Reading a nanobody interface against a RelE/ParE family toxin

The target, a type II toxin-antitoxin system RelE/ParE family toxin from Flavobacteriaceae: MGFKVLMLREAVVELHVAECYFASKNLSREFLNDFARQLQFLKTTPYSFQVRYRGIRTLNFEQFNYSIHYKVDEEEVVIYRILNQRQNF

The starting nanobody: QVKLQQSGGGLVQPGGSLRLSCAASESISNFKRIGWYRQAPGNQRELVATIYLGDVLYYADSVKGRFTISRDNAKNTVYLQMNNLEPGDTAVYYCNLGRSLTTSSDGGYWGQGTQVTVSS

This is the structural model for those sequences.
């Protein structure tokens, strides 16, 4: 039995905006595939990632500079935000 | 063109349960958004529950804990299990399938609507 993953409306919008940005670069499929890989960790081992503030944990994308901000409550994972990490290039 | 056929509505007493179904004419596995909306008389249509990317869920606050969205890919069917129904749940319910995460100008396909009435 794994964890049920829910997403707040704000996070849905943020994911969509990022997807559209990467669509202009022909990378939207790769971006969503990276998100899907991170979802597997949330469904199976959501406690494996560091708590930052008020119980919010972060999980980084593998190939993109984005992070999933989430909490765990019983058998549910709630994604609050999906945010760009803001790195130096 | 995807056609959506809805069923399962009706009249129920407060506290009762209903299960809505939405059968698609083709595979639903490739839709990024699979969801249920409702519209009561005099109100704007509101989002009730959604499955995003086949796996991630959203529920409106007014229904969380009482409603469960699900799907059966083998039957190309989307379900909404509605428990502990209240008079405020009275509305026409619509299923929607979309190839984007949001309802854009090409916002996908809509079912014909199913009336749900919660009354004593």
């Amino acid at each position: 039995m794994g964890f049920k993953v829910l997403m707040l409306r704000e996070a849905v919008v943020e994911l969509h905006v990022a997807e559209c940005y990467f669509a202009s670069k022909n990378l939207s499929r790769e971006f969503l595939n990276d998100f899907a890989r991170q979802l597997q960790f949330l469904k199976t081992t959501p406690y494996s990632f560091q708590v930052r503030y008020r119980g919010i944990r972060t999980l980084n994308f593998e190939q993109f500079n984005y992070s999933i901000h989430y909490k765990v409550d019983e058998e549910e994972v709630v994604i609050y935000r999906i945010l760009n990490q803001r790195q130096n290039f | 063109q995807v056609k959506l056929q809805q069923s399962g509505g009706g009249l129920v007493q407060p506290g009762g349960s209903l299960r809505l179904s939405c059968a698609a004419s083709e595979s639903i596995s490739n839709f990024k958004r699979i969801g249920w909306y409702r519209q009561a008389p005099g109100n704007q249509r509101e989002l009730v529950a959604t499955i995003y990317l086949g796996d991630v869920l959203y529920y409106a606050d007014s229904v969380k804990g009482r409603f469960t969205i699900s799907r059966d890919n083998a039957k190309n069917t989307v379900y909404l299990q509605m428990n502990n129904l209240e008079p405020g749940d009275t509305a026409v319910y619509y299923c929607n399938l979309g190839r984007s995460l949001t309802t854009s100008s090409d916002g996908g396909y809509w079912g014909q609507g199913t009336q749900v009435t919660v009354s004593s």

The site combines a target strand, Lys4 to Met7, the adjoining Leu8, and helical surfaces running from Arg9 to Glu19 and from Leu32 to Lys43. The nanobody's CDR2 lies along the strand and reaches the helices, CDR3 covers target Leu15 and His16, and Lys32 of CDR1 pairs with target Glu19. Numbering is sequential along each chain, not by an antibody scheme. Every structure and outcome here comes from computation, not from experiment.

Q: What happens when CDR2 receives D55L and Y58W?

A: Predicted binding is greatly reduced. Binder Asp55 forms a salt bridge with target Lys43, and Tyr58 rests against target Arg9; the variant cannot be placed reliably. Leucine cannot supply the charge, a plausible cost, but either mutation could be responsible.

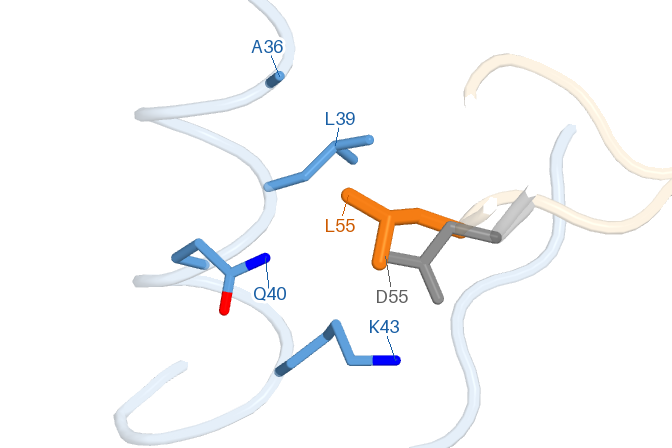
D55L near target Leu39, Gln40 and Lys43, with the old side chain gray, the new one orange and target residues blue. Throughout, dashed lines are the polar contacts of just the one model drawn; some don't hold up in repeat predictions, and the text doesn't count them.

Q: How do L57V and Y58L, also in CDR2, compare with the start?

A: The variant ranks worse. Binder Val57 keeps the backbone hydrogen bonds to target Val5 and Met7 but loses leucine's packing on Lys4. Leu58 touches target Leu8, Arg9 and Val12, so wider contact there does not rescue the pair.

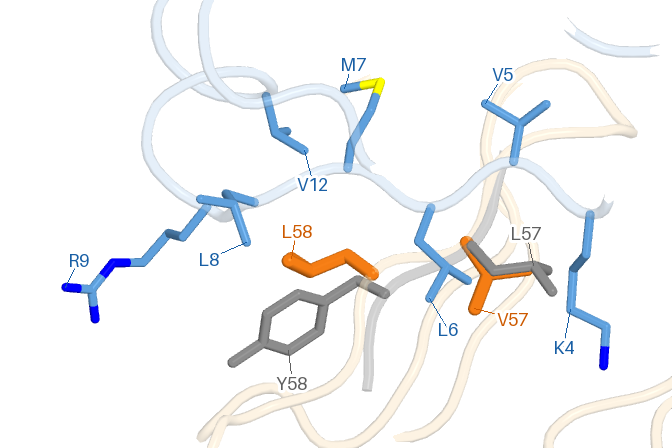
L57V and Y58L beside target Lys4 through Arg9 and Val12.

Q: What about D106P, in CDR3?

A: It is predicted to be deleterious. Neither side chain steadily touches the target, yet binder Thr102 loses its hydrogen bond to target His16. Proline restricts the backbone and may reshape the loop.

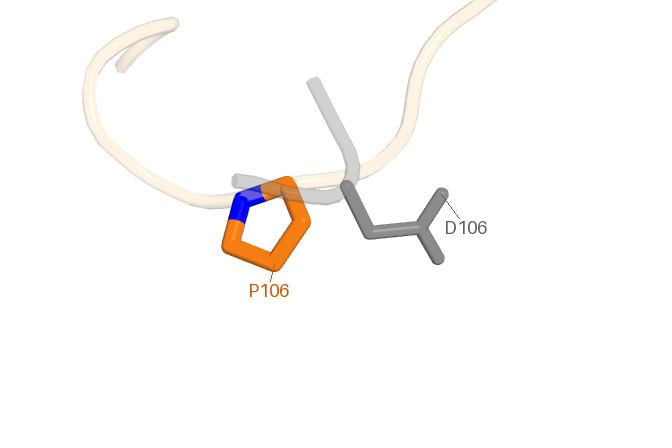
D106P, with no target residue close enough to draw.

Q: Does V56Q suit the middle of CDR2?

A: Predicted affinity is far lower. Binder Val56 nestles among target Val5, Leu6, Met7 and Leu39, and with glutamine no dependable complex emerges. A longer, polar side chain probably fits this hydrophobic pocket poorly.

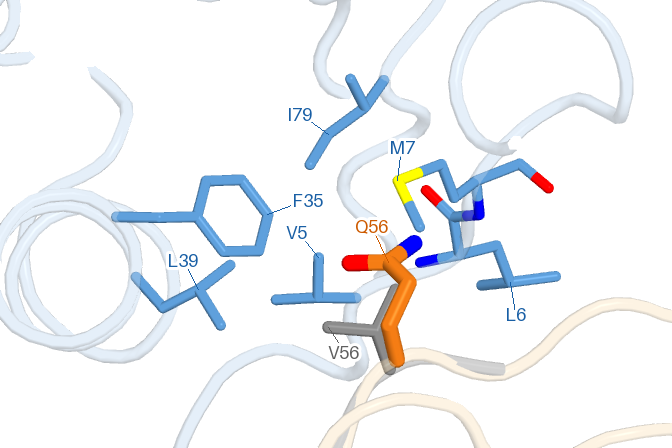
V56Q overlaid on the earlier pose, near target Val5, Met7, Phe35 and Leu39.

Q: What does L101E do in CDR3?

A: It ranks far worse. Binder Leu101 lies against target Leu15 and His16, whereas the glutamate variant has no trustworthy placement. Putting a negative charge on a hydrophobic patch, close to target Glu19, is likely costly.

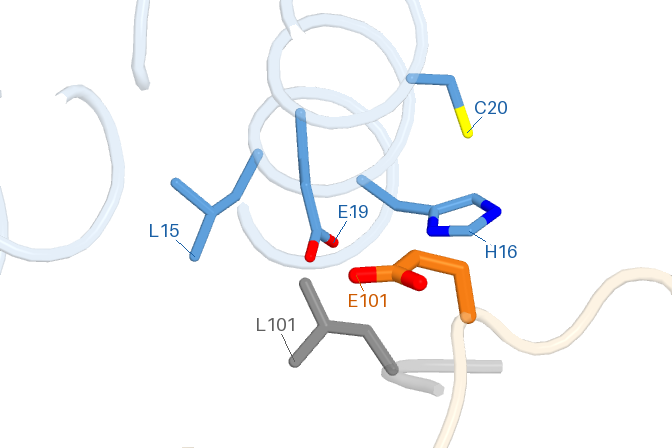
L101E overlaid on the earlier pose, near target Leu15, His16 and Glu19.

Q: And L57F, on the strand-pairing stretch of CDR2?

A: Predicted binding is improved, and this becomes the best design so far. Like leucine, binder Phe57 packs against target Lys4 and bonds through its backbone to Val5 and Met7. Its partners being the same, they do not explain the gain; perhaps the ring covers lysine's hydrocarbon stem better.

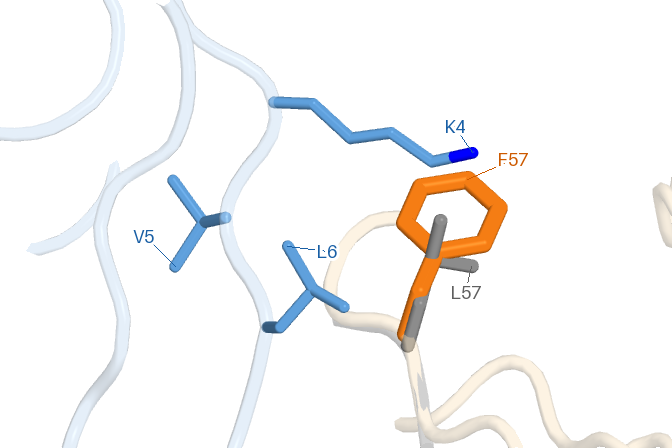
L57F beside target Lys4, Val5 and Leu6.

Q: With Phe57 carried forward, what do Y52F and L53I add?

A: The pair is predicted to be strongly deleterious. Binder residue 52 still touches target Met7 and Val12, while residue 53 shifts from target Phe35 to Leu32. Binder Gly54 gains a backbone hydrogen bond to target Lys43, but Asp55 loses its salt bridge there, and Thr102 leaves target His16.

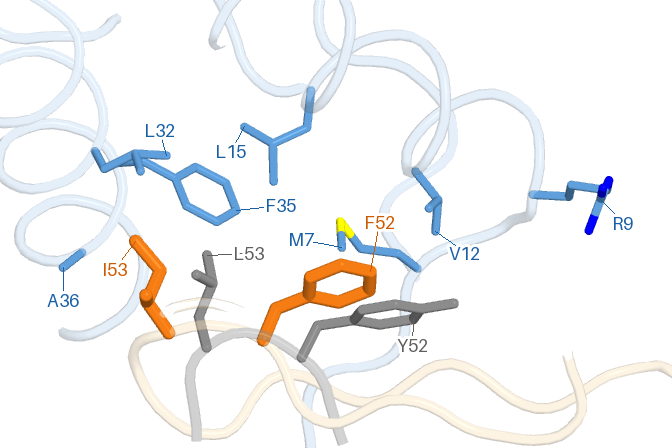
Y52F and L53I among target Met7, Val12, Leu32 and Phe35.

Q: How does V56K fare?

A: Predicted binding is sharply reduced. Valine's packing against target Val5, Leu6, Met7 and Leu39 gives way to an uncertain placement. As with glutamine, length and polarity seem ill suited to the pocket.

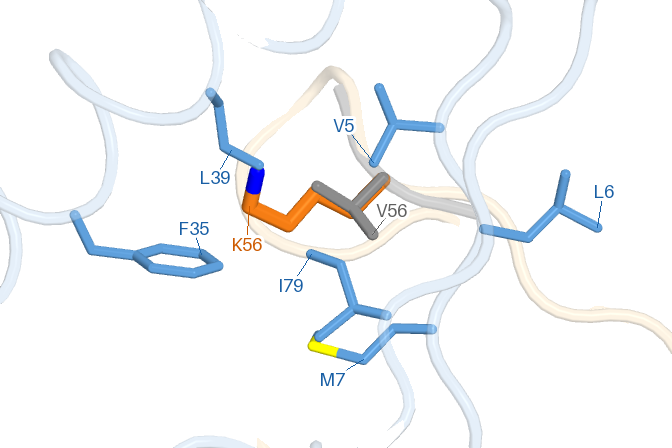
V56K overlaid on the earlier pose, near target Val5, Met7, Phe35 and Leu39.

Q: What does Y52F do alone?

A: It ranks far worse. The ring still meets target Met7 and Val12, while binder Val56 loses target Leu6 and Tyr58 gains target Leu8. The hydroxyl appears important, though it has no hydrogen bond to the target at this stage, and these small shifts hardly explain the drop.

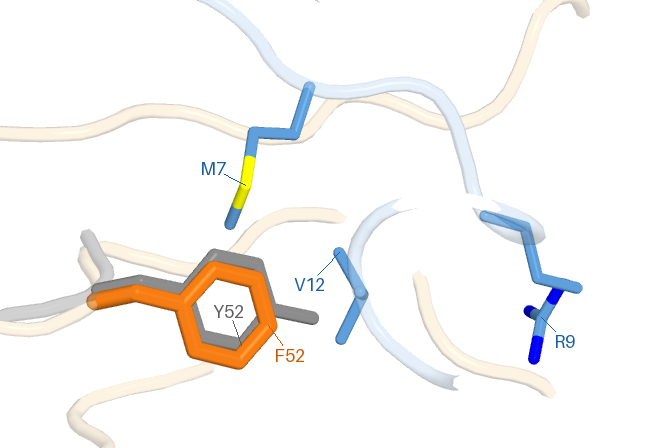
Y52F beside target Met7, Arg9 and Val12.

Q: What follows from Y58W with L101I?

A: Predicted affinity is lower. Binder Trp58 sits on target Leu8 rather than Arg9, and Ile101 retains leucine's contacts with target Leu15 and His16. The bulkier ring or the altered branching could each disturb the fit.

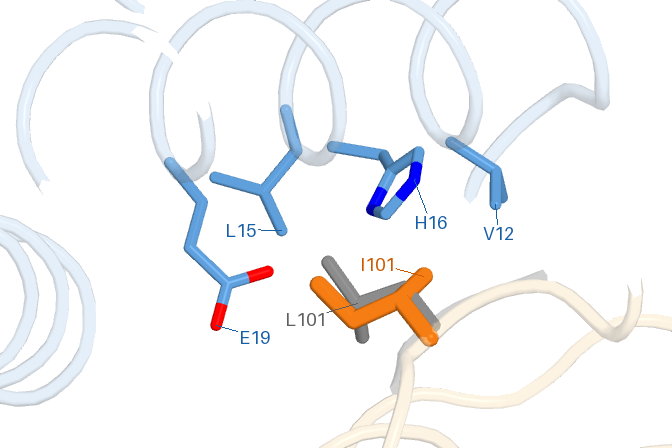
L101I beside target Val12, Leu15, His16 and Glu19.

Q: How do F57Y and Y59T perform along the target strand?

A: This variant ranks worse. Binder Tyr57 preserves phenylalanine's contacts, but Thr59 has no steady partner, whereas Tyr59 hydrogen-bonds to target Lys4 in the best design so far. Threonine may be too short, although its effect is not isolated.

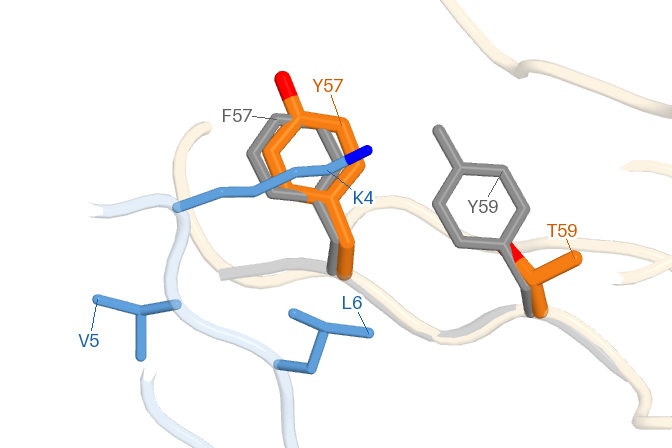
F57Y and Y59T beside target Lys4, Val5 and Leu6.

Q: What about two aspartates, Y59D and S105D?

A: Together they are predicted to be neutral, and neither is kept. Binder Asp59 replaces the hydrogen bond to target Lys4 with a salt bridge. In CDR3, Asp105 keeps serine's hydrogen bond to target His16 and adds packing. The cost of stripping water from the charges may offset these gains.

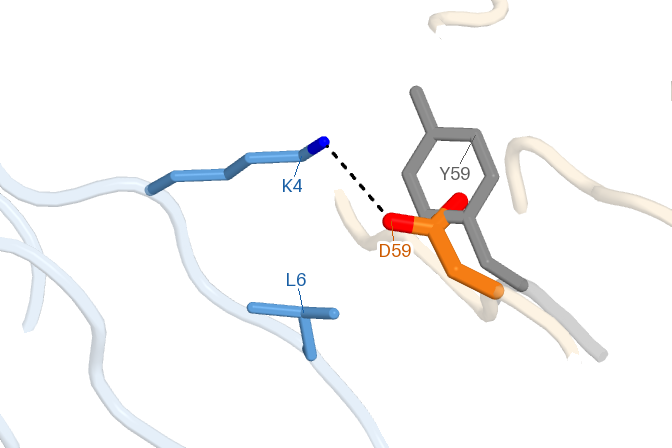
Y59D beside target Lys4 and Leu6.

Q: What do L101F and S105G do to CDR3?

A: Predicted binding falls greatly. Binder Phe101 keeps target Leu15, trades His16 for Leu32 and forms a backbone hydrogen bond to Glu19, while Gly105 gives up serine's bond to His16. Binder Lys32 loses its salt bridge and Thr102 its packing, suggesting a wider rearrangement.

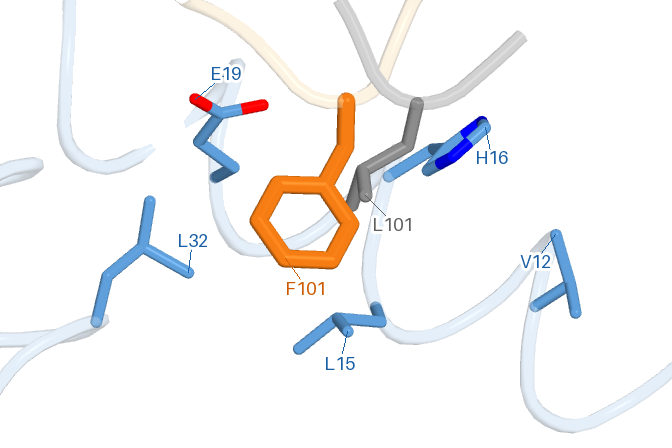
L101F among target Leu15, His16, Glu19 and Leu32.

Q: How does CDR2 respond to V56Y and F57K?

A: The variant ranks far worse. These binder positions fill the pocket beside target Met7 and pair with the strand, and no credible arrangement is found after mutation. Tyrosine may overfill the pocket, and lysine may repel target Lys4.

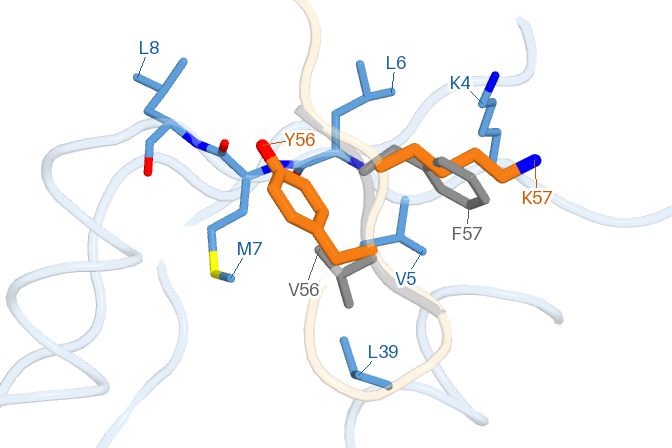
V56Y and F57K overlaid on the earlier pose, near target Lys4 through Leu8 and Leu39.

Q: What happens with K32N in CDR1 and T102N in CDR3?

A: Predicted affinity is higher, making this the best design so far. Binder Asn32 gives up the salt bridge to target Glu19 and only grazes target Leu32; Asn102 packs on target His16 as threonine does. Meanwhile binder Tyr52 gains a hydrogen bond to His16, and Tyr58 reaches target Leu8 and Val12. The benefit may be indirect, and neither mutation can claim it alone.

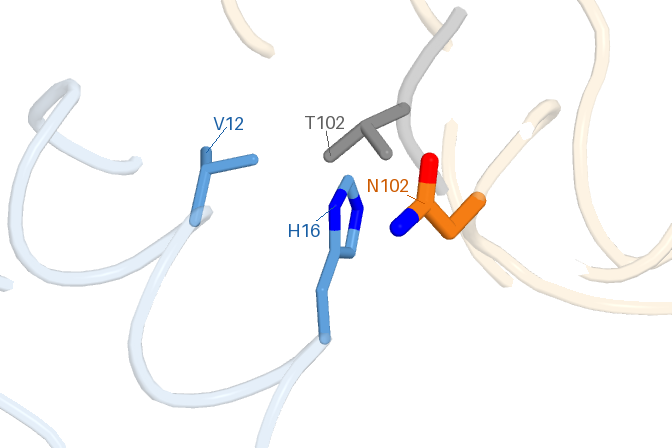
T102N beside target Val12 and His16.

Q: With both asparagines retained, how do L53V and V56A fare?

A: The pair is predicted to be beneficial and is carried forward. Binder Val53 trades packing on target Phe35 for glancing contacts, while Ala56 keeps target Met7 and Leu39, releases Val5 and Leu6, and gains Phe35. Binder Asn32 settles onto target Leu32 and Tyr52 onto Leu15. Smaller side chains may allow closer seating, despite lost hydrogen bonds to target Gln40 and Glu19 and lost packing by binder Asn102.

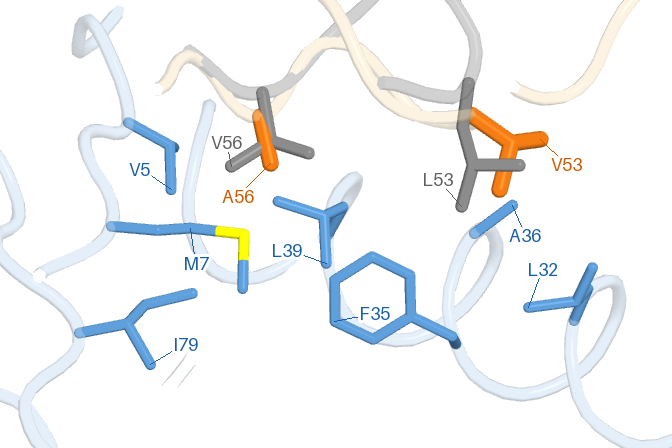
V56A and L53V among target Met7, Leu32, Phe35 and Leu39.

Q: What comes of Y52G with F57S?

A: Predicted binding is drastically reduced. Binder Tyr52 spans target Met7, Val12, Leu15 and His16, and Phe57 covers target Lys4. Without both rings the complex cannot be modelled with confidence, probably because so much packing surface disappears.

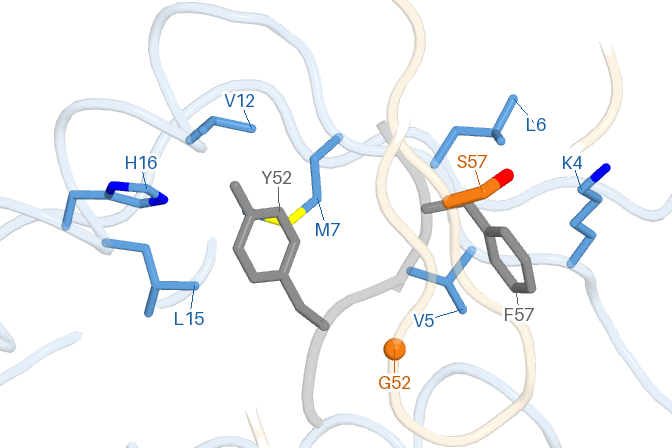
Y52G and F57S overlaid on the earlier pose, near target Lys4, Met7, Val12 and His16.

Q: And L101A?

A: It ranks worse. Binder Leu101 now packs against target Leu15, His16, Glu19 and Leu32. Alanine keeps Leu15 and Leu32 and adds a backbone hydrogen bond to His16, but appears too small to cover the patch.

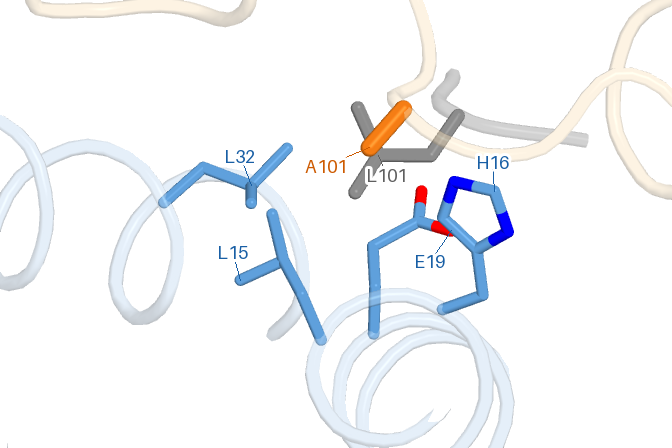
L101A among target Leu15, His16, Glu19 and Leu32.

The best design overall carries K32N, L53V, V56A, L57F and T102N. It ranks far better than the start, and its interface is predicted with confidence.

Its sequence: QVKLQQSGGGLVQPGGSLRLSCAASESISNFNRIGWYRQAPGNQRELVATIYVGDAFYYADSVKGRFTISRDNAKNTVYLQMNNLEPGDTAVYYCNLGRSLNTSSDGGYWGQGTQVTVSS

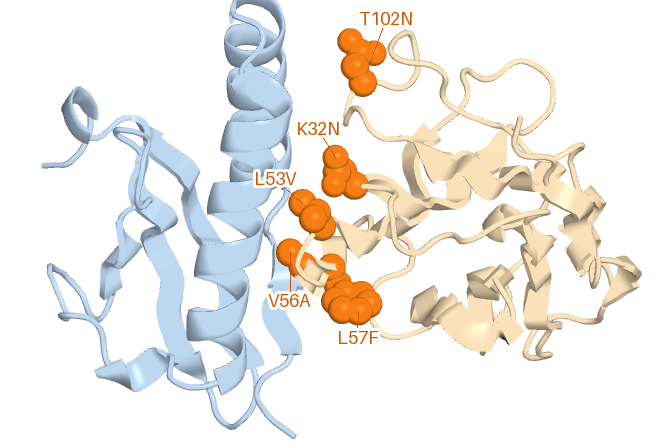
The final complex, with the target pale blue, the binder pale orange and side chains that differ from the start as orange spheres.

What this target wants, according to the predictions, is a CDR2 backbone paired with its strand at Val5 and Met7, with phenylalanine at binder position 57 against target Lys4. Binder position 56 favors a small hydrophobic residue facing target Met7, Phe35 and Leu39, with alanine doing best alongside Val53. Position 52 favors tyrosine, hydroxyl included, reaching target His16, and position 101 favors leucine over the patch around target Leu15.

Around that core, the best model keeps binder Asp55 paired with target Lys43, Tyr58 across target Leu8, Arg9 and Val12, and Tyr59 on target Leu6, though their individual contributions are untested. Asparagines at binder positions 32 and 102 are favored as a pair, even without the salt bridge to target Glu19. The predictions discourage long or charged residues at 56, phenylalanine at 52, glutamate or alanine at 101, and proline at 106.